Fitting a nanobody to the strands of a cupin barrel

A protein surface built of strands and short loops poses a mixed chemical problem. Its charged side chains, polar groups and exposed backbone are comfortable in water, and a binder that covers them must compensate for the water it displaces while also fitting any nonpolar patches between them. The site considered here was such a surface, on a Cupin 2 conserved barrel domain-containing protein from Pseudomonadota, and the binder was a nanobody of 122 residues.

The target sequence, possibly a single domain of the protein: MLEVVLPAQVRIPYPATAFAFQHQQIWVRQGTLIFEEGSQAHRLETGDCLQLGPPTDCTFFNPGSDPCVYVVALVRR

The starting nanobody: QVQLQESGGGLVQAGGSLRLSCAASGTINSIYLEGWYRQAPGKEREFVATIDSSGKINYADSVKGRFTISRDNAKNTVYLQMNSLKPEDTAVYYCAVYDPPPSNPRLLTIYWGQGTQVTVSS

Co-folded model of the target and the binder:
């Protein structure tokens, strides 16, 4: 489990090879997070959870004016 | 589908001004976020300015006070007025648009322009 504080307007790209994407979840604790995969993205608000799919290049983006706090959790099957 | 066309780039002397435009065409529903980013050779793409659907604007510290983002909804066009230009502003400038489908505002399609070169000579 990893907690990230993402400053306003910051983007963090990850290549597909950087994650074991199988069974990972994103939980937004504070603010808004945009999770981008290619030309598609999910907008996650505080309290939202996203189950990650297969490994793809992605970007974590804070579109707001305040810090965003989110958690990346590994979920075992 | 949405297509973005940047224009207004070019060569300008330090202290000069340029106005960039990003015209959106195609099927647009309700834009969530629009912005400008730039990339200098050998550097990562960096945030310049954004404007959201409520009209809230953010600027990078390096351009605050010199650049102004604005939007003309009737023309589906976003502008970046760049004043007091410096050689370090030299980059390819890209516009980006985040547009949700009508059925689900939590899903976004991201559109990027092809980029317009801005070169500021000293």
């Amino acid at each position: 489990m990893l907690e990230v504080v993402l400053p306003a307007q910051v983007r963090i790209p990850y290549p597909a090879t950087a994650f074991a994407f199988q069974h990972q979840q994103i939980w937004v604790r504070q603010g808004t997070l945009i999770f981008e995969e290619g030309s598609q993205a999910h907008r996650l608000e505080t309290g939202d959870c996203l189950q990650l799919g297969p490994p793809t290049d992605c970007t974590f983006f804070n579109p707001g004016s305040d810090p965003c706090v989110y958690v990346v959790a590994l979920v075992r099957r | 589908q949405v297509q973005l066309q940047e224009s207004g780039g070019g060569l300008v002397q330090a202290g000069g001004s340029l106005r960039l435009s990003c015209a959106a065409s195609g099927t647009i529903n309700s834009i969530y976020l629009e912005g400008w980013y730039r990339q200098a050779p050998g550097k990562e793409r960096e945030f310049v300015a954004t404007i959201d659907s409520s009209g809230k604007i953010n600027y990078a510290d390096s351009v605050k006070g010199r650049f102004t983002i604005s939007r003309d909804n009737a023309k589906n066009t976003v502008y970046l007025q760049m004043n007091s230009l410096k050689p370090e502003d030299t980059a390819v400038y890209y516009c980006a648009v985040y547009d949700p489908p009508p059925s689900n505002p939590r899903l976004l399609t991201i559109y990027w322009g092809q980029g317009t070169q801005v070169t500021v000579s000293s």

All structures and binding outcomes were predicted by computer, and none was measured. Residues were numbered sequentially along each chain, without an antibody numbering scheme. Every replacement was made in the current lead, the best nanobody up to that point.

The first mutant changed isoleucine 110 to lysine in CDR3, the third binding loop. The isoleucine lay against target Glu36, Ser39 and Ala41 and shared a backbone hydrogen bond with Ser39. Relative to the current lead, the predicted interaction was weaker, and the replacement was dropped. Lysine kept the backbone bond and formed a salt bridge with Glu36, but it sat near the target's positive Arg11, and binder Thr109 lost its hydrogen bond to target Gln40. Repulsion and lost packing against Ser39 and Ala41 probably outweighed the salt bridge.

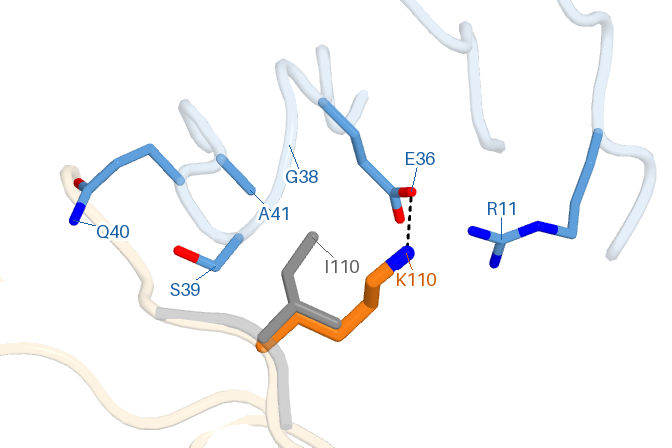
Isoleucine 110 (gray) to lysine (orange), with target residues including Arg11, Glu36, Ser39 and Ala41 in blue. Here and below, any dashes link polar atoms that lie close in one sampled model; the description keeps to bonds found in a majority of the models.

In CDR1, the next mutant changed leucine 33 to proline, where the leucine rested on target Phe61. Taken on its own, this appeared to disfavor predicted binding strongly, so leucine stayed. The mutant could not be placed reliably on the target. Proline restricts the backbone and may have distorted the loop.

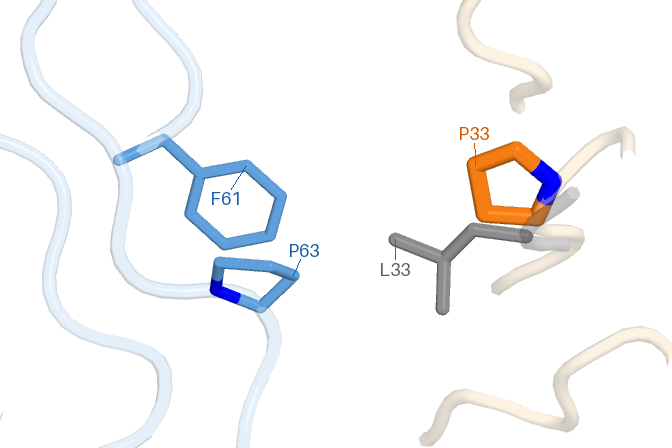
Leucine 33 to proline, overlaid on the lead's pose, with target Phe61 and Pro63.

A double mutant combined tyrosine 32 to arginine in CDR1 with leucine 107 to glutamate in CDR3. The tyrosine touched target Ile34 and Arg43, and the leucine touched target His42. With both replacements, the binder was predicted to bind far less tightly, and neither was kept. No dependable complex emerged. Repulsion from Arg43 or lost packing on His42 could have been responsible.

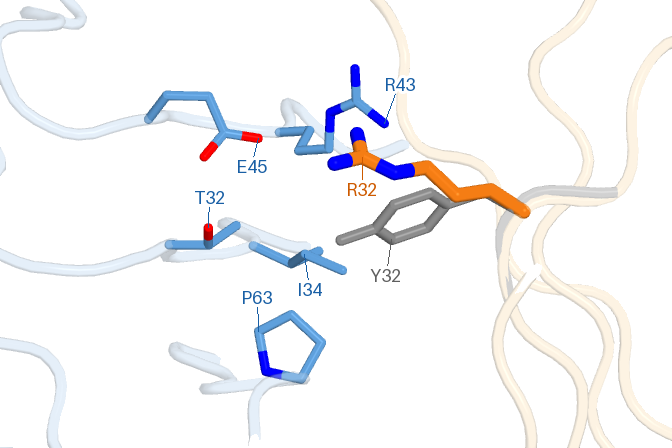
Tyrosine 32 to arginine, overlaid on the lead's pose, with target Ile34, Arg43 and Glu45.

Tyrosine 32 to glutamate was then paired with asparagine 58 to serine in CDR2. The tyrosine contacted target Ile34 and Arg43, while the asparagine lay against target Gln9 and Ser65 and hydrogen-bonded to the latter. According to the structural model, the pair greatly decreased binding, and it was discarded. The binder's position became uncertain. Both new side chains were smaller and may have left contacts unfilled, but their effects could not be separated.

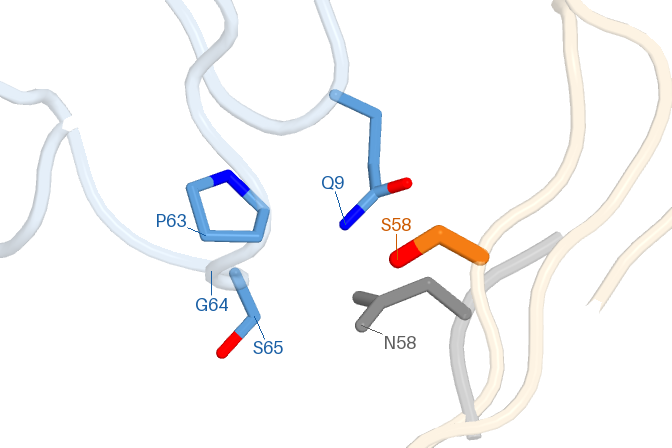
Asparagine 58 to serine, with target Gln9, Pro63, Gly64 and Ser65.

The next mutant changed glutamate 34 to methionine in CDR1 and serine 53 to aspartate in CDR2. Neither original residue touched the target consistently. Compared with the current lead, the pair made the predicted interaction stronger, and both replacements were carried forward. The new residues also lacked steady contacts, and binder Tyr32 ceased to pack against target Ile34. The contacts therefore did not explain the gain, nor could either replacement be credited alone.

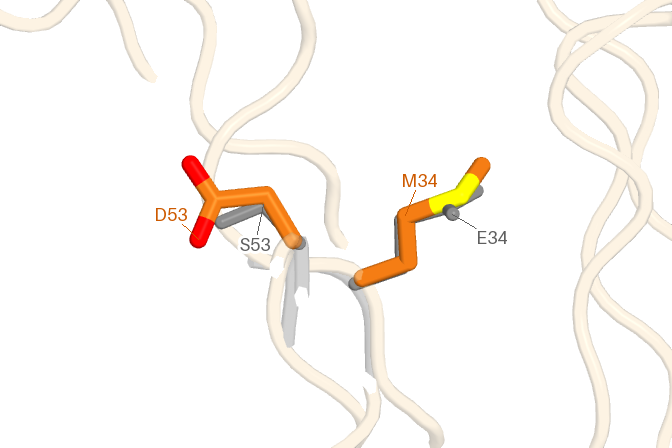
Glutamate 34 to methionine and serine 53 to aspartate, with no target residue near enough to draw.

Isoleucine 110 to lysine was tested again in this new lead, where the isoleucine still met target Glu36, Ser39 and Ala41. By itself, the replacement appeared to disfavor binding in the model and was dropped. The salt bridge to Glu36 returned, as did the closeness to target Arg11 and the loss of binder Thr109's bond to target Gln40. The penalty thus seemed local to this position.

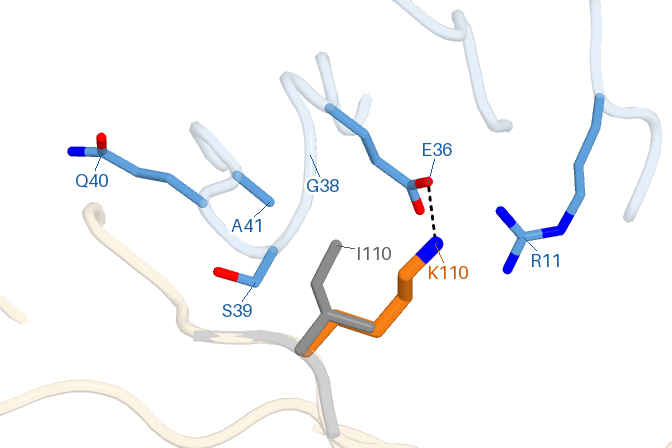
Isoleucine 110 to lysine, with target Arg11, Glu36, Ser39 and Gln40.

In CDR2, isoleucine 57 to arginine altered a residue that only grazed target Ser65. With arginine, the binder was predicted to bind about as tightly, and the lead was unchanged. The arginine found no lasting partner on the target, suggesting a peripheral position. Binder Arg106 no longer lay close to the like charge of target Arg43, without evident benefit.

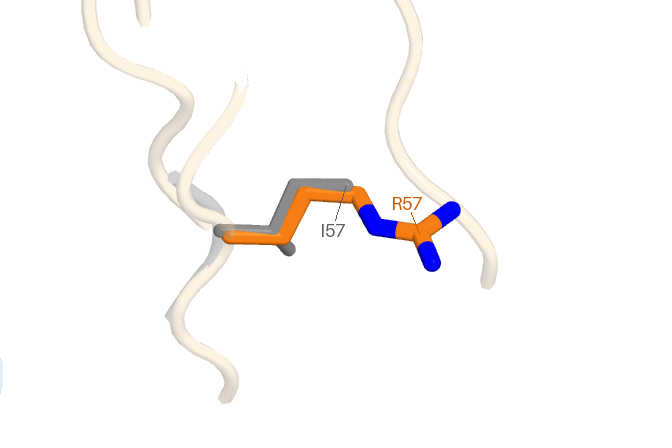
Isoleucine 57 to arginine, with no target residue near enough to draw.

Isoleucine 110 to histidine put a ring in place of the branched chain lying on target Glu36, Ser39 and Ala41. The model indicated a large decrease in binding, and isoleucine was retained. Histidine preserved the Glu36 contact and the backbone bond but lost the packing on Ser39 and Ala41. Binder Thr109 gave up its bond to target Gln40 and leaned on Ser39. The flat, polar ring probably fitted this surface poorly.

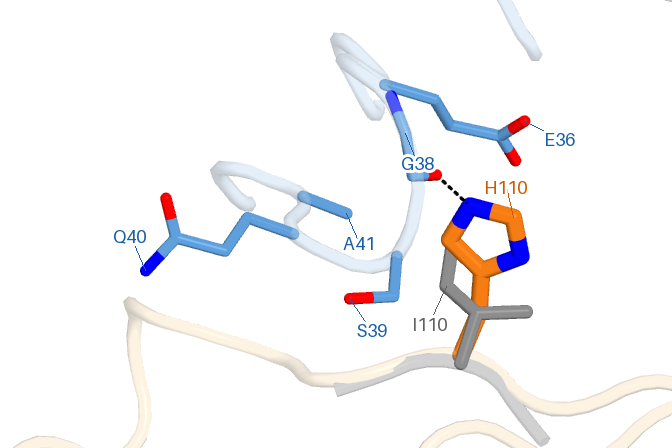
Isoleucine 110 to histidine, with target Glu36, Ser39, Gln40 and Ala41.

Asparagine 58 to glutamine lengthened the CDR2 side chain that touched target Gln9 and hydrogen-bonded to target Ser65. Relative to the current lead, the computed interaction was much weaker, and the mutant was set aside. Glutamine still touched both residues, but the hydrogen bond was gone. The extra methylene presumably carried the amide out of bonding position, a reminder that similar chemistry does not ensure similar geometry.

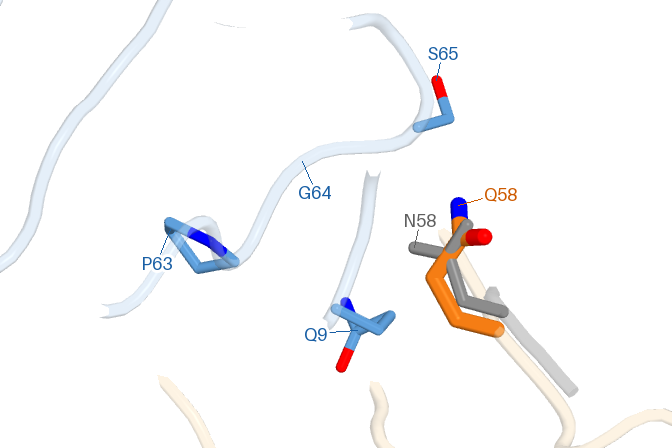
Asparagine 58 to glutamine, with target Gln9, Pro63, Gly64 and Ser65.

Leucine 108 to histidine followed in CDR3. The leucine covered target Ile34 and Ala41, and its backbone hydrogen-bonded to that of Ala41. Taken alone, the replacement was predicted to disfavor binding heavily and was not kept. The model gave no trustworthy arrangement of the two proteins. A polar ring was likely a poor partner for these hydrocarbon side chains.

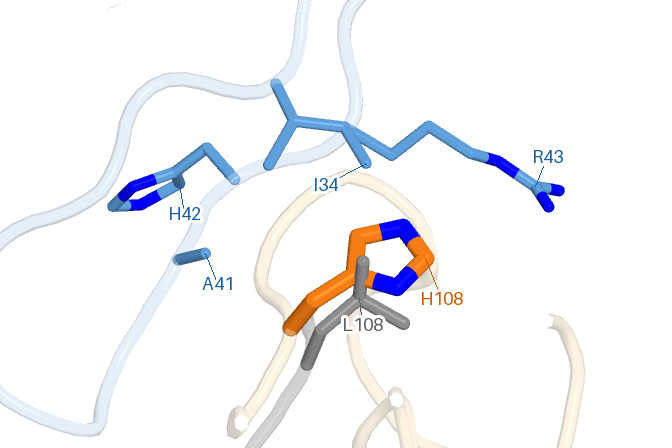
Leucine 108 to histidine, overlaid on the lead's pose, with target Ile34, Ala41 and Arg43.

Another mutant joined lysine 56 to tyrosine in CDR2 with tyrosine 98 to glutamine in CDR3. The lysine merely brushed target Ser65, whereas Tyr98 hydrogen-bonded to target Arg11 and Glu36 and pressed against target Ile34, Glu36 and Phe61. With these replacements, the binder was expected to bind much less tightly, and the lead stood. New contacts could not be assigned with confidence. Loss of the well-connected Tyr98 seemed the likelier cause, although no mutant isolated it.

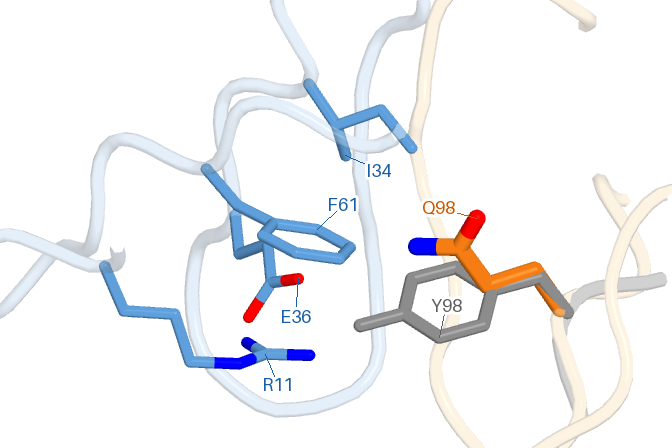
Tyrosine 98 to glutamine, overlaid on the lead's pose, with target Arg11, Ile34, Glu36 and Phe61.

Threonine 50 to serine and asparagine 58 to leucine were made together in CDR2. Both old residues touched target Gln9, with the threonine hydrogen-bonded to it and the asparagine to target Ser65. According to the model, binding decreased sharply, and both replacements were dropped. Serine scarcely reached Gln9, leucine lay against target Gln9, Gly64 and Ser65, and binder Leu108 lost contact with target Ile34. The added nonpolar contact apparently could not compensate for the missing hydrogen bonds.

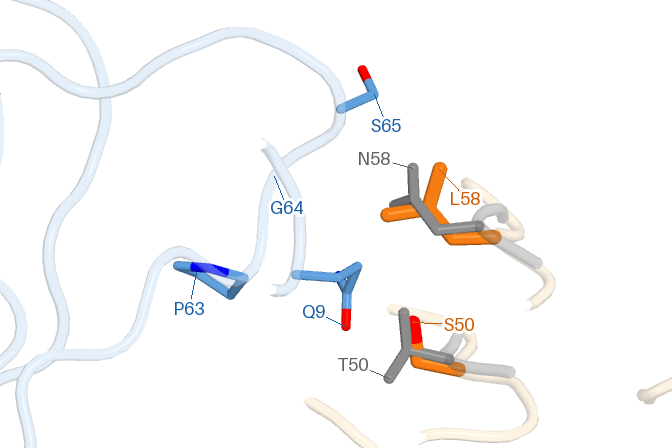
Asparagine 58 to leucine and threonine 50 to serine, with target Gln9, Gly64 and Ser65.

Isoleucine 110 to threonine offered target Glu36, Ser39 and Ala41 a smaller, polar neighbor with similar branching. Against the current lead, the predicted interaction was far weaker, so isoleucine remained. Threonine kept the backbone bond and added a hydrogen bond to the Ser39 backbone, but lost the isoleucine's packing. Binder Thr109 settled against Ser39 and lost its bond to target Gln40, while binder Tyr37 lost a hydrogen bond to target Arg11. Nonpolar bulk seemed worth more here than an added polar contact.

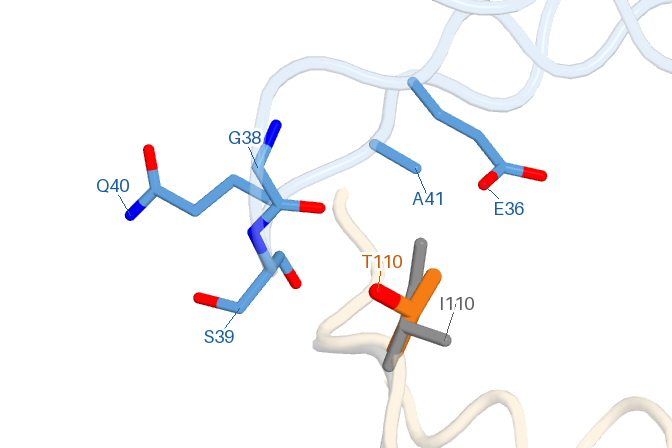
Isoleucine 110 to threonine, with target Glu36, Ser39, Gln40 and Ala41.

Lysine 56 to leucine in CDR2 was next combined with threonine 109 to proline in CDR3. The lysine lightly touched target Ser65, and the threonine hydrogen-bonded to target Gln40. Taken together, the replacements appeared to disfavor predicted binding severely and were discarded. No reliable binding geometry was found. Proline lacks the hydroxyl and may have bent a segment that paired with the target backbone, though the leucine could also have contributed.

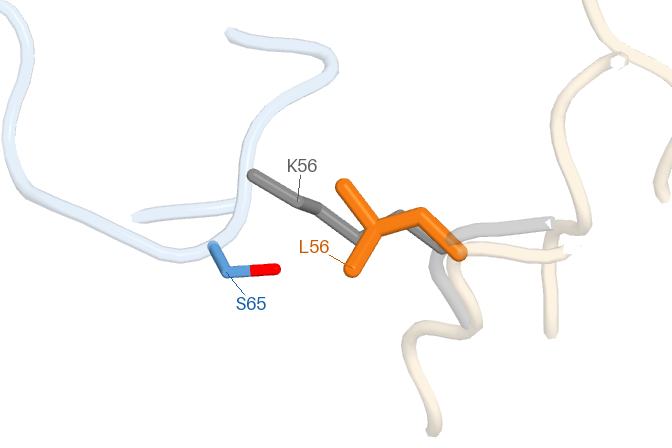
Lysine 56 to leucine, overlaid on the lead's pose, with target Ser65.

Proline 101 to aspartate changed a CDR3 residue that had no persistent contact with the target. With aspartate, the binder appeared in the model to bind more tightly, and this mutant became the current lead. The aspartate made no persistent contact either, so the interface offered no direct explanation. Removing the proline may have eased the loop's conformation, or the added charge may have acted at a distance.

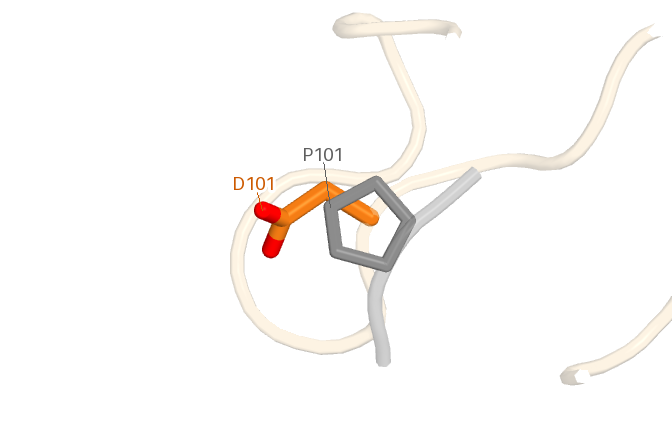
Proline 101 to aspartate, with no target residue near enough to draw.

Threonine 50 to isoleucine in CDR2 came with arginine 106 to isoleucine in CDR3. The threonine hydrogen-bonded to target Gln9. The arginine lay along target Arg43 and Glu45, paired with the Arg43 backbone and formed a salt bridge with target Asp48. In the structural model, the pair greatly reduced binding, and it was rejected. Binder Ile50 touched target Pro63 instead of Gln9, and Ile106 kept only the backbone bond. Binder Leu33 lost target Phe61, while binder Tyr37 gained packing on target Arg11. The lost polar interactions probably mattered, in unknown proportions.

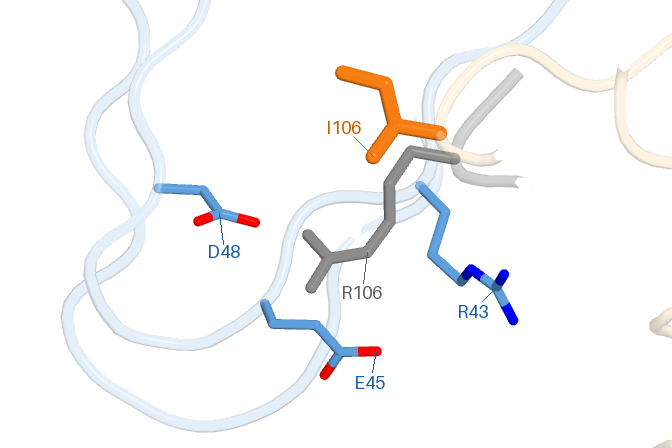
Arginine 106 to isoleucine, with target Arg43, Glu45 and Asp48.

Isoleucine 57 to threonine revisited the CDR2 residue in glancing contact with target Ser65. Relative to the current lead, the predicted interaction was neither clearly stronger nor weaker, and isoleucine stayed. Threonine touched Ser65 just as lightly, again suggesting that this side chain contributed little.

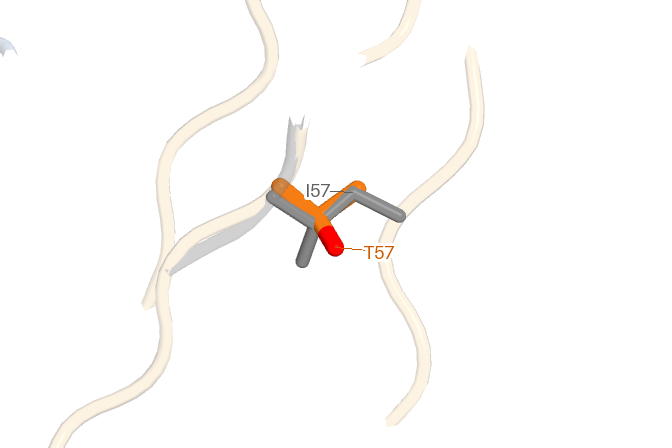
Isoleucine 57 to threonine, with no target residue near enough to draw.

Leucine 33 to phenylalanine enlarged the CDR1 residue resting on target Phe61. On its own, the replacement appeared roughly neutral for predicted binding and was not adopted. The ring kept the Phe61 contact and also reached target Pro63. The position seemed to have room for a larger nonpolar side chain without profiting from it.

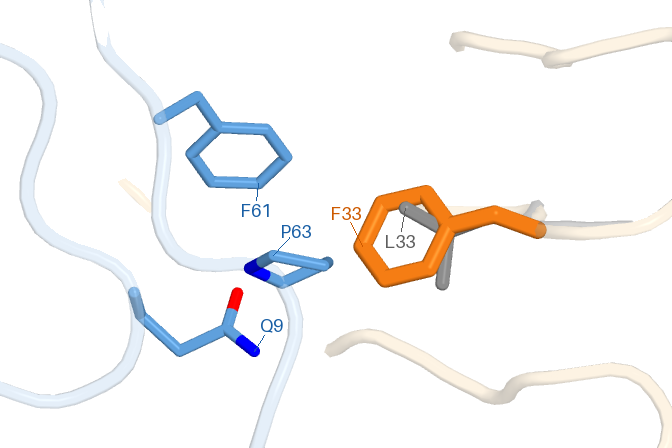
Leucine 33 to phenylalanine, with target Gln9, Phe61 and Pro63.

The best design overall carried glutamate 34 to methionine, serine 53 to aspartate and proline 101 to aspartate. It was predicted to bind far better than the starting nanobody, and its interface was modelled with confidence.

The final sequence: QVQLQESGGGLVQAGGSLRLSCAASGTINSIYLMGWYRQAPGKEREFVATIDDSGKINYADSVKGRFTISRDNAKNTVYLQMNSLKPEDTAVYYCAVYDPDPSNPRLLTIYWGQGTQVTVSS

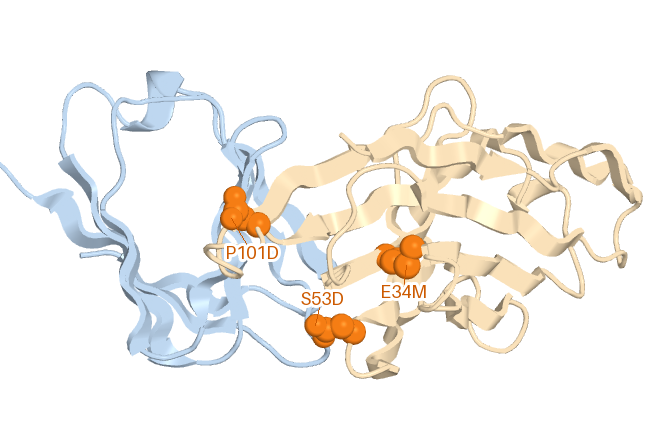
The final complex, with the target pale blue, the binder pale orange and the side chains that differ from the start as orange spheres.

The predictions favored a binder whose CDR3 ran alongside the target backbone, with binder Arg106, Leu108 and Ile110 hydrogen-bonded to target Arg43, Ala41 and Ser39, respectively. Aliphatic side chains were preferred at 108 and 110 over every polar or charged alternative tried. Double mutants suggested, less directly, a need for a positive residue at 106 to meet target Asp48, a hydroxyl at 109 for target Gln40, and tyrosine at 98 to cover target Ile34 and Phe61 while bonding to target Arg11 and Glu36.

Elsewhere, the predictions favored asparagine at binder position 58 for target Ser65, leucine or phenylalanine at 33 for target Phe61 and, more tentatively, threonine at 50 for target Gln9 and tyrosine at 32 beside target Arg43. Framework Tyr37 and Phe47 also met the target but were never varied, and position 57 was tolerant. The models argued against proline at contact positions, charges in place of packing residues and changes to the reach of hydrogen-bonding side chains. The predicted gains came from preserving the contact residues and altering loop positions that had no steady contact with the target.